# Edits to a minibinder against Protein yippee-like

The target is Protein yippee-like, from Euteleostomi.

Target sequence: MVKMTKSKTFQAYLPSCHRTYSCIHCRAHLANHDELISKSFQGSQGRAYLFNSVVNVGCGPAEERVLLTGLHAVADIYCETCKTTLGWKYEHAFESSQKYKEGKFIIELAHMIKDNGWE

Starting binder, 81 residues: ESELEKQFKSLVELVEDAIKNGKSEEEALKIIVKKIKSFAKKSKNPEEMINFYNLLDAMDGKPLSEQIDIIKEQYRIFKNQ

Predicted complex (target, then binder):
């Protein structure tokens, strides 16, 4: 479940049986590994993962950008608990070939740690 | 040698040739982007198509000199899926 609120911190916990990515600074849960769509992204600080859904993540304002893959609306995202920058969200993808990213979240590996449920 | 391996080798060669021949970054990028989009359109499955589009996202905003490393890293990621 993803909740977007600016006035109050909400911390959701992912089930303990799932492989979980957490914020490296505050250990708030961010995403279930089962929600991972792709490991093939890059951010300013290295590799980044695309997730179908996240928890405990806030969004900034969306801005339109023309990328190599076409026009997108993109918003920065941050850990709702500690406010560290995490990556970005694709708010809208205008090209049909890019719809798989629409509404999805990029978190850079530098901001995550594998926390719960890993072997 | 797999078709994917051949495709990635050709991308590395295109970037290397552009750097060696002193092409403008705008001109080189247009050629490379067109080639990657062609590979995505010709892909055999949605996962391969998405991986080629993700390569474009990874290259976006990067200087040409970094793109060889990006292409090589994306190949390793594709191969290890």
């Amino acid at each position: 479940m993803v909740k977007m609120t600016k006035s109050k911190t909400f911390q959701a916990y992912l089930p303990s049986c799932h492989r979980t990515y957490s914020c490296i600074h505050c250990r708030a849960h961010l995403a279930n590994h089962d929600e991972l769509i792709s490991k093939s992204f890059q951010g300013s600080q290295g590799r980044a993962y695309l997730f179908n859904s996240v928890v405990n993540v806030g969004c900034g304002p969306a801005e339109e950008r023309v990328l190599l893959t076409g026009l997108h609306a993109v918003a920065d995202i941050y850990c709702e608990t500690c406010k560290t920058t995490l990556g970005w969200k694709y708010e809208h993808a205008f090209e049909s070939s890019q719809k798989y990213k629409e509404g999805k979240f990029i978190i850079e590996l530098a901001h995550m740690i594998k926390d719960n449920g890993w072997e | 040698e797999s078709e994917l391996e051949k495709q990635f080798k050709s991308l590395v060669e295109l970037v290397e040739d552009a750097i060696k021949n002193g092409k403008s970054e705008e001109e080189a990028l247009k050629i490379i982007v067109k080639k990657i989009k062609s590979f995505a359109k010709k892909s055999k499955n949605p996962e391969e198509m998405i991986n080629f589009y993700n390569l474009l996202d990874a290259m976006d905003g990067k200087p040409l000199s970094e793109q060889i490393d990006i292409i090589k890293e994306q190949y390793r990621i594709f191969k290890n899926q």

Every structure here is modelled, and every statement about binding rests on a predicted interface score, not on a measurement.

## Helix 3 and helix 2

Step 1 makes three edits to the starting binder, the first reference: Phe52Leu and Asn54Gln on helix 3, and Asp60Asn in the loop that follows it. The reference has no reliable modelled placement on the target, so none of the old residues can be given a contact. The combination is inferior by the score, and the starting binder remains the reference. The variant has no dependable placement either, so the contacts explain nothing, and the three effects cannot be separated.

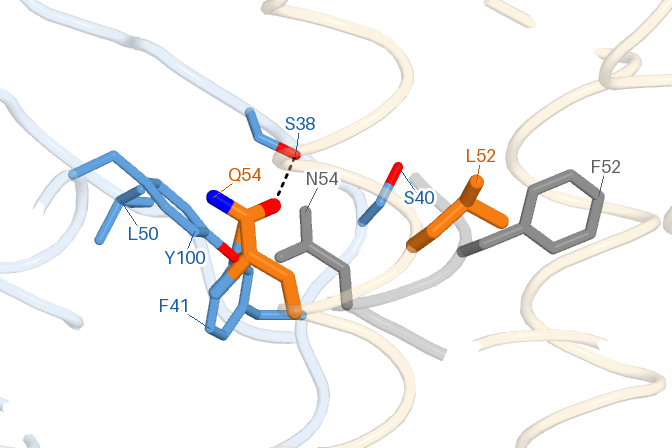
Close-up of binder edits Asn54Gln and Phe52Leu, with old side chains gray, new ones orange, and target residues Ser38, Ser40, Phe41, Leu50 and Tyr100 blue. The close-ups each come from a single predicted structure, whose polar contacts are dashed; the text counts only contacts that most of the models share.

Step 2 is a single edit on helix 2, Val33Leu, which lengthens a greasy side chain by one carbon. Valine has no assignable contact in the reference. The edit is predicted to impair binding, and the reference is unchanged. Leucine gains no contact that can be trusted, so the cause stays open.

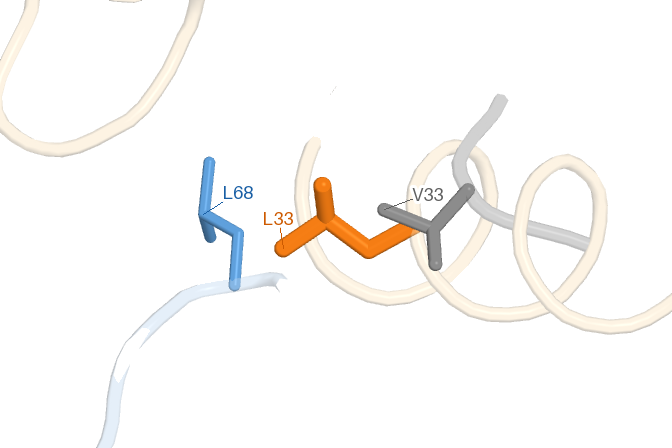
Close-up of binder edit Val33Leu beside target residue Leu68.

Step 3 turns to helix 3 with Asp57Thr, again at a position whose contacts are undefined in the reference. The variant scores worse and is set aside. Threonine's contacts are just as undefined. The edit does remove a negative charge, and the loss of that charge may be what costs the design.

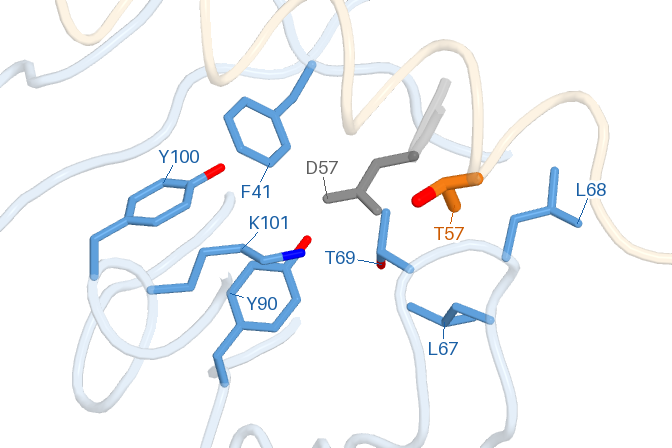
Close-up of binder edit Asp57Thr with target residues Phe41, Leu67, Leu68, Thr69, Tyr90, Tyr100 and Lys101.

Step 4, one residue earlier on helix 3, is Leu56Glu. The leucine's surroundings on the target are unresolved. Glutamate is inferior by the score, and the reference stands. No contact accounts for this, but replacing a greasy side chain with a charged one is likely to be costly if the position is buried.

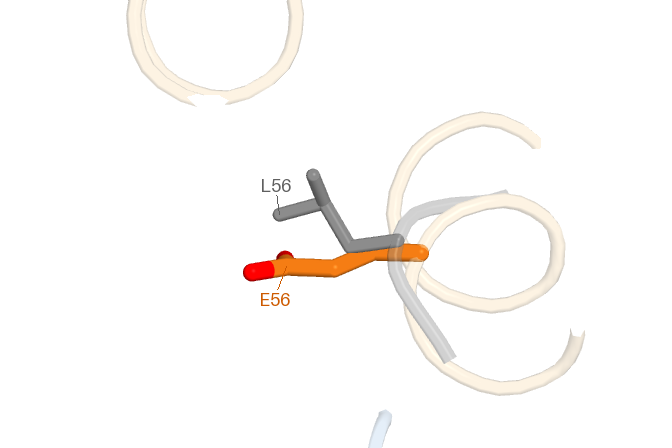
Close-up of binder edit Leu56Glu, the old binder laid onto the new pose, with no target residue close enough to be drawn.

Step 5 returns to helix 2 with Val33His, which puts a polar ring where the small greasy valine was. Valine still has no defined partner. The score hardly moves, and the reference is kept. Histidine has no defined partner either, so the model offers no reason to prefer one residue over the other.

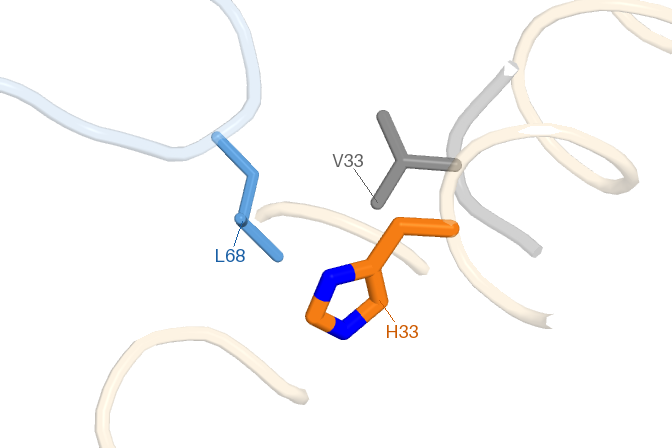
Close-up of binder edit Val33His beside target residue Leu68.

## The loop after helix 3, and helix 4

Step 6 combines Asn51His on helix 3, Asp60Ser in the following loop and Phe78Tyr on helix 4. None of the three old residues has a reliable contact. Together the edits are predicted to improve binding by a wide margin, and the variant becomes the new reference. The binder now has a defined placement. Ser60 rests against the target's Leu67 and hydrogen-bonds through its side chain to the backbone of Leu68. His51 only grazes Lys39, Ser40 and Phe41, and Tyr78 has no lasting contact. Serine's small hydroxyl side chain probably suits the spot beside Leu68, though the gain belongs to the group.

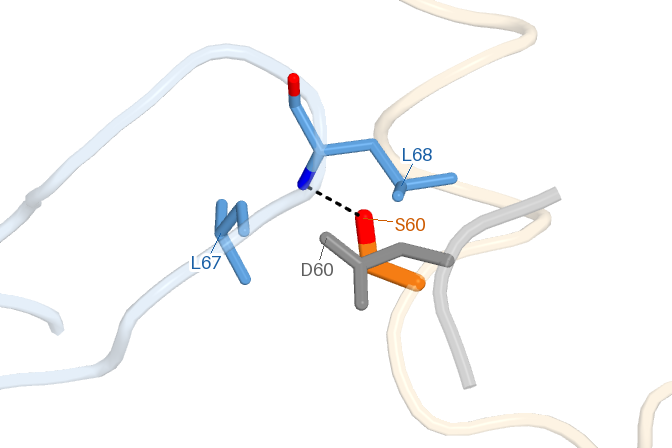
Close-up of binder edit Asp60Ser with target residues Leu67 and Leu68.

Step 7 makes two edits on helix 4, Gln74Lys and Ile77Leu. In the reference, the Gln74 side chain hydrogen-bonds to the backbone of the target's Gln42, while Ile77 lies against Gln42 and Gly43. The pair is predicted to impair binding severely, so the reference is retained. Neither new side chain keeps a stable contact, although the binder's Asn54 now reaches Phe41 and its Ala58 reaches Gln42. Lysine, longer and charged, may be a poor stand-in for the neutral amide, but the edits were not tested apart.

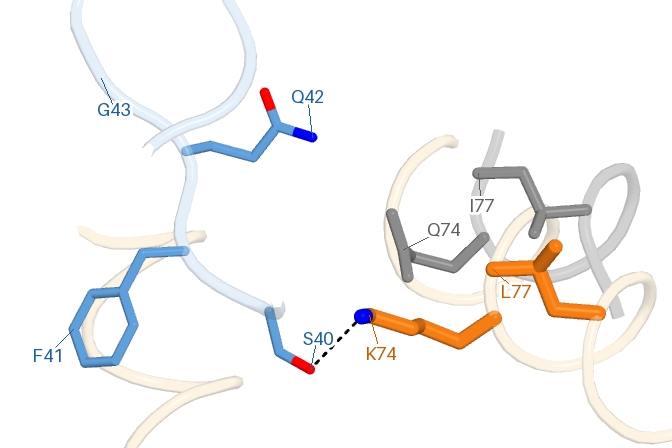
Close-up of binder edits Gln74Lys and Ile77Leu with target residues Ser40, Phe41, Gln42 and Gly43.

## Helix 3 along Ser38 to Phe41

Step 8 joins Lys37Phe on helix 2 to His51Tyr and Leu55His on helix 3. Lys37 hydrogen-bonds to the backbone of the target's Leu68; His51 lightly meets Lys39, Ser40 and Phe41; Leu55 makes slight contact with Ser40. The trio is far inferior by the score and is not carried forward. The binder shifts on the target. Phe37 now lies on Leu68 and Thr69, and Tyr51 on Ser40, while His55 still only brushes Ser40. Gln74 and Ile77 lose their contacts with Gln42. Phenylalanine cannot replace lysine's side-chain hydrogen bond, which may be part of the cost.

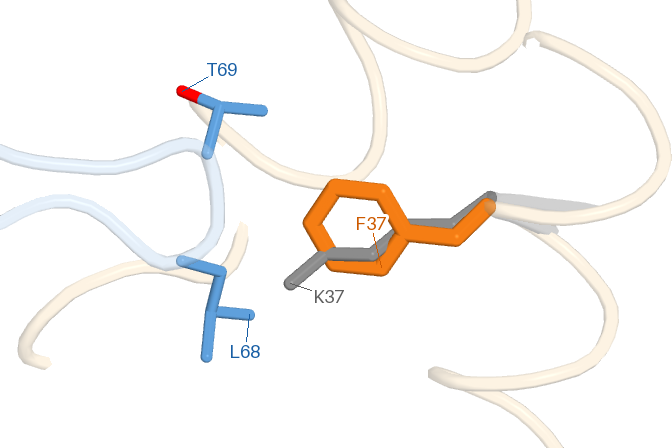
Close-up of binder edit Lys37Phe with target residues Leu68 and Thr69.

Step 9 is the single edit Asn54Leu on helix 3. Asn54 hydrogen-bonds to the target's Ser38 and rests on Ser40. With leucine, the design is predicted to improve binding, and it becomes the new reference. Leu54 gives up the hydrogen bond but lies against both Ser40 and Leu50, while the binder's Tyr53 loses its contact with Tyr100. A greasy side chain is probably better matched to Leu50 than a polar amide.

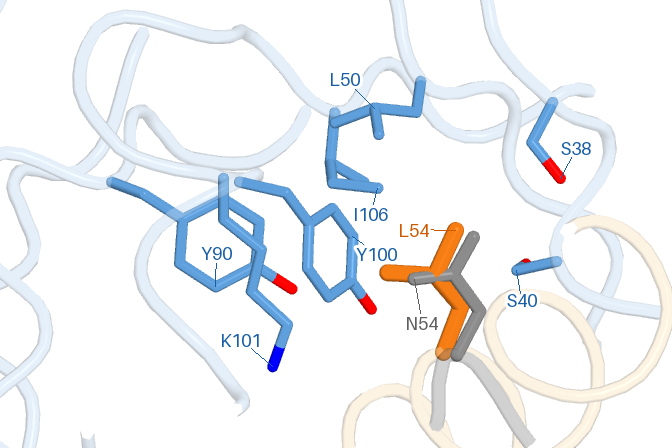
Close-up of binder edit Asn54Leu with target residues Ser38, Ser40, Leu50, Tyr90, Tyr100, Lys101 and Ile106.

Step 10 places two aromatic residues on helix 3, Leu55Tyr and Met59Phe. Leu55 sits against the target's Phe41, and Met59 against Leu68. The double edit is predicted to impair binding strongly, leaving the reference as it was. The variant has no trustworthy placement, so no new contacts can be named. The rings may be too bulky for one or both sites.

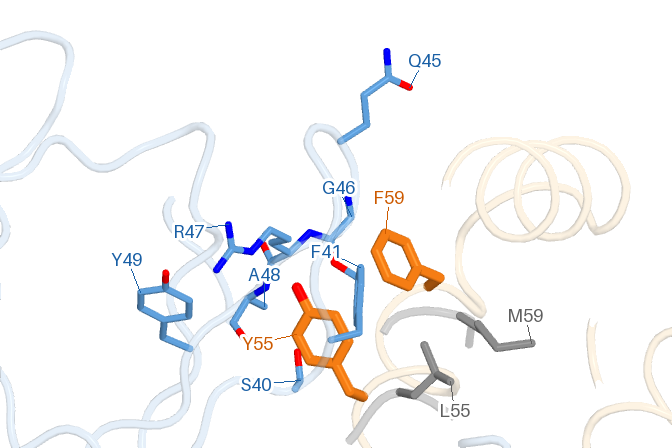
Close-up of binder edits Leu55Tyr and Met59Phe, the variant laid onto the earlier design's pose, with target residues Ser40, Phe41, Gln45, Gly46, Arg47, Ala48 and Tyr49.

## Helix 4 beside Gln42 and Gly43

Step 11 pairs Ser43Ala, in the loop before helix 3, with Gln74Asn on helix 4. Ser43 has no lasting contact with the target. Gln74 lies against Phe41 and Gln42 and hydrogen-bonds to the backbone of Gln42. The pair is superior by the score and becomes the new reference. Ala43 also stays clear of the target, and Asn74 keeps only Phe41. Elsewhere on the binder, Glu66 gains a hydrogen bond to Ser44 and Glu73 loses its contact with Gly43. With contacts both gained and lost, the model does not clearly explain the improvement.

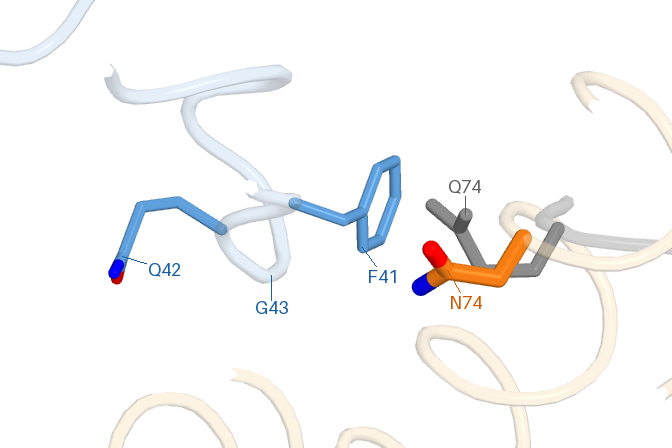
Close-up of binder edit Gln74Asn with target residues Phe41, Gln42 and Gly43.

Step 12 changes helix 4 at two places, Ile68Pro and Ile70Phe. Ile68 does not touch the target steadily, whereas Ile70 rests on Gly43. The result is much worse by the score, and the reference holds. The binder shifts, and neither new residue finds a stable contact. Also lost are the binder contacts from Lys37 and Met59 to Leu68 and from Glu66 to Ser44. Proline tends to disrupt helices, which may explain some of this.

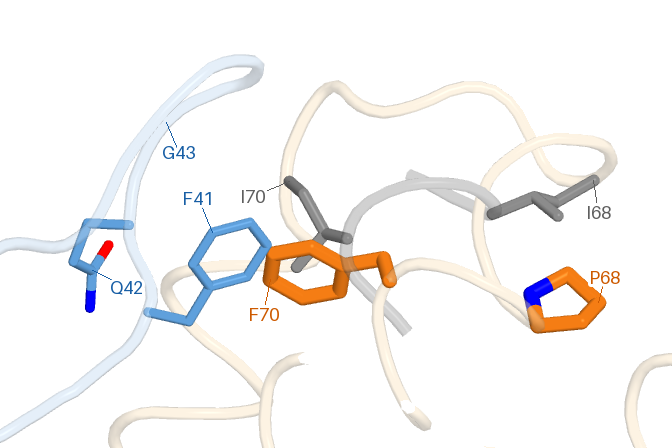
Close-up of binder edits Ile70Phe and Ile68Pro with target residues Phe41, Gln42 and Gly43.

## Helix 3 with helices 1 and 2

Step 13 makes two edits on helix 3, His51Gln and Tyr53His. His51 touches Ser38 and Lys39 only lightly, and Tyr53 lies against Thr69, Gln98 and Tyr100. The pair is predicted to improve binding, and it becomes the new reference. Gln51 hydrogen-bonds through its side chain to the backbone of Lys39 and rests on Phe41. His53 stays against Thr69 and Gln98 and hydrogen-bonds to Tyr100. The binder's Leu4 and Phe8 also reach Phe41, and Ile50 reaches Ser38. The added polar contacts probably help, though the two edits' shares are unknown.

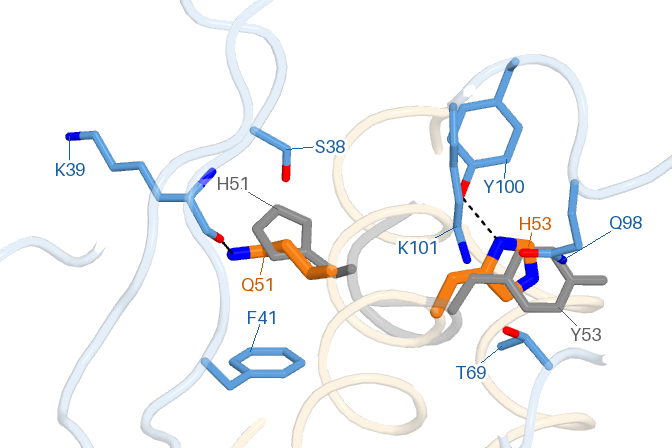
Close-up of binder edits Tyr53His and His51Gln with target residues Ser38, Lys39, Phe41, Thr69, Gln98, Tyr100 and Lys101.

Step 14 combines Ser10Ala on helix 1 with Leu54Asn on helix 3. Ser10 has no stable target contact; Leu54 lies against Ser40, Tyr90 and Ile106. The variant is inferior by the score and goes no further. Ala10 remains without a contact and Asn54 keeps only Ser40, although Asp57 now also rests on Thr69. Polar asparagine is probably a weaker match for Ile106 than leucine, in line with step 9.

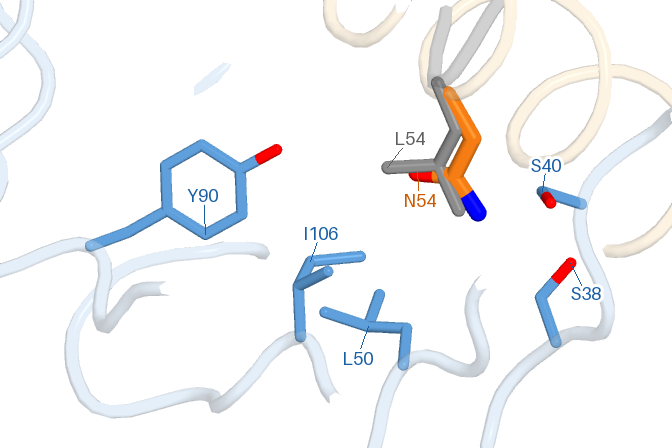
Close-up of binder edit Leu54Asn with target residues Ser38, Ser40, Leu50, Tyr90 and Ile106.

Step 15 spans three helices: Leu4Phe on helix 1, Lys37Pro on helix 2 and Ile50His on helix 3. Leu4 rests on Phe41, Lys37 hydrogen-bonds to the backbone of Leu68, and Ile50 lies against Ser38 and Tyr100. Together the edits are predicted to impair binding greatly, and the reference survives. The binder shifts; Phe4 and Pro37 have no stable contacts, and His50 keeps only Tyr100. Phe8, Val33 and Gln51 lose contacts too. Proline cannot supply lysine's side-chain hydrogen bond, one plausible part of the loss.

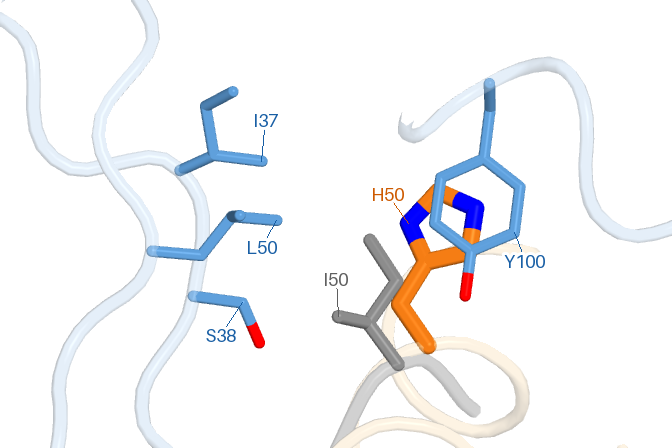
Close-up of binder edit Ile50His with target residues Ile37, Ser38, Leu50 and Tyr100.

Step 16 makes three conservative edits: Ile50Val and Asp57Glu on helix 3, and Ser60Thr in the loop. Ile50 lies against Ser38 and Tyr100. Asp57 forms a salt bridge with Lys101, hydrogen-bonds to Thr69 and Tyr90, and rests on Leu67 and Tyr90. Ser60 touches Leu67 and hydrogen-bonds to the backbone of Leu68. The set is far inferior by the score and is not adopted. No reliable placement remains. Each edit alters side-chain size while keeping its general character, so a tight fit may matter here, but the culprit cannot be singled out.

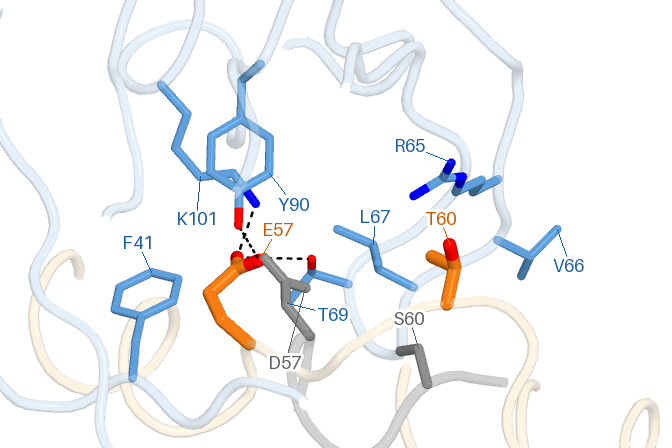
Close-up of binder edits Asp57Glu and Ser60Thr with target residues Phe41, Arg65, Val66, Leu67, Thr69, Tyr90 and Lys101.

The best design overall is the reference set in step 13, which is predicted to bind far better than the starting binder.

Final binder: ESELEKQFKSLVELVEDAIKNGKSEEEALKIIVKKIKSFAKKAKNPEEMIQFHLLLDAMSGKPLSEQIDIIKENYRIYKNQ

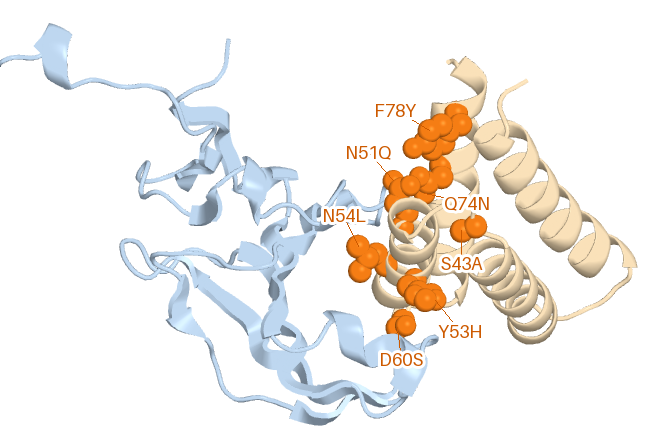
The whole final complex, target pale blue and binder pale orange, with the side chains that differ from the start shown as orange spheres.

## What this target wants from a binder

The predictions favor a binder whose helix 3 carries most of the interface. Position 54 gives the clearest lesson: leucine is preferred over asparagine, with greasy contact to Ser40, Tyr90 and Ile106. Around it, the final design uses Ile50, Leu55, Leu56 and Met59 as nonpolar contacts. Glutamate at 56 scored worse alone, while the aromatic replacements at 55 and 59 failed only as a pair.

Polar groups are favored at particular places. Asp57 meets Lys101, Thr69 and Tyr90; threonine there scored worse alone, and glutamate failed within a group. Gln51 and His53 serve Lys39 and Tyr100, and Ser60 and Lys37 both reach the backbone of Leu68. Replacements at 37 and 60 lost ground only in combinations, so their individual costs are uncertain.

On helix 4, Asn74 and Ile77 meet Gln42, and Ile70 lies by Gly43 and Ser44. The predictions advise caution with lysine at 74, proline at 68 and bulky phenylalanine at 70, though each was tested alongside another edit.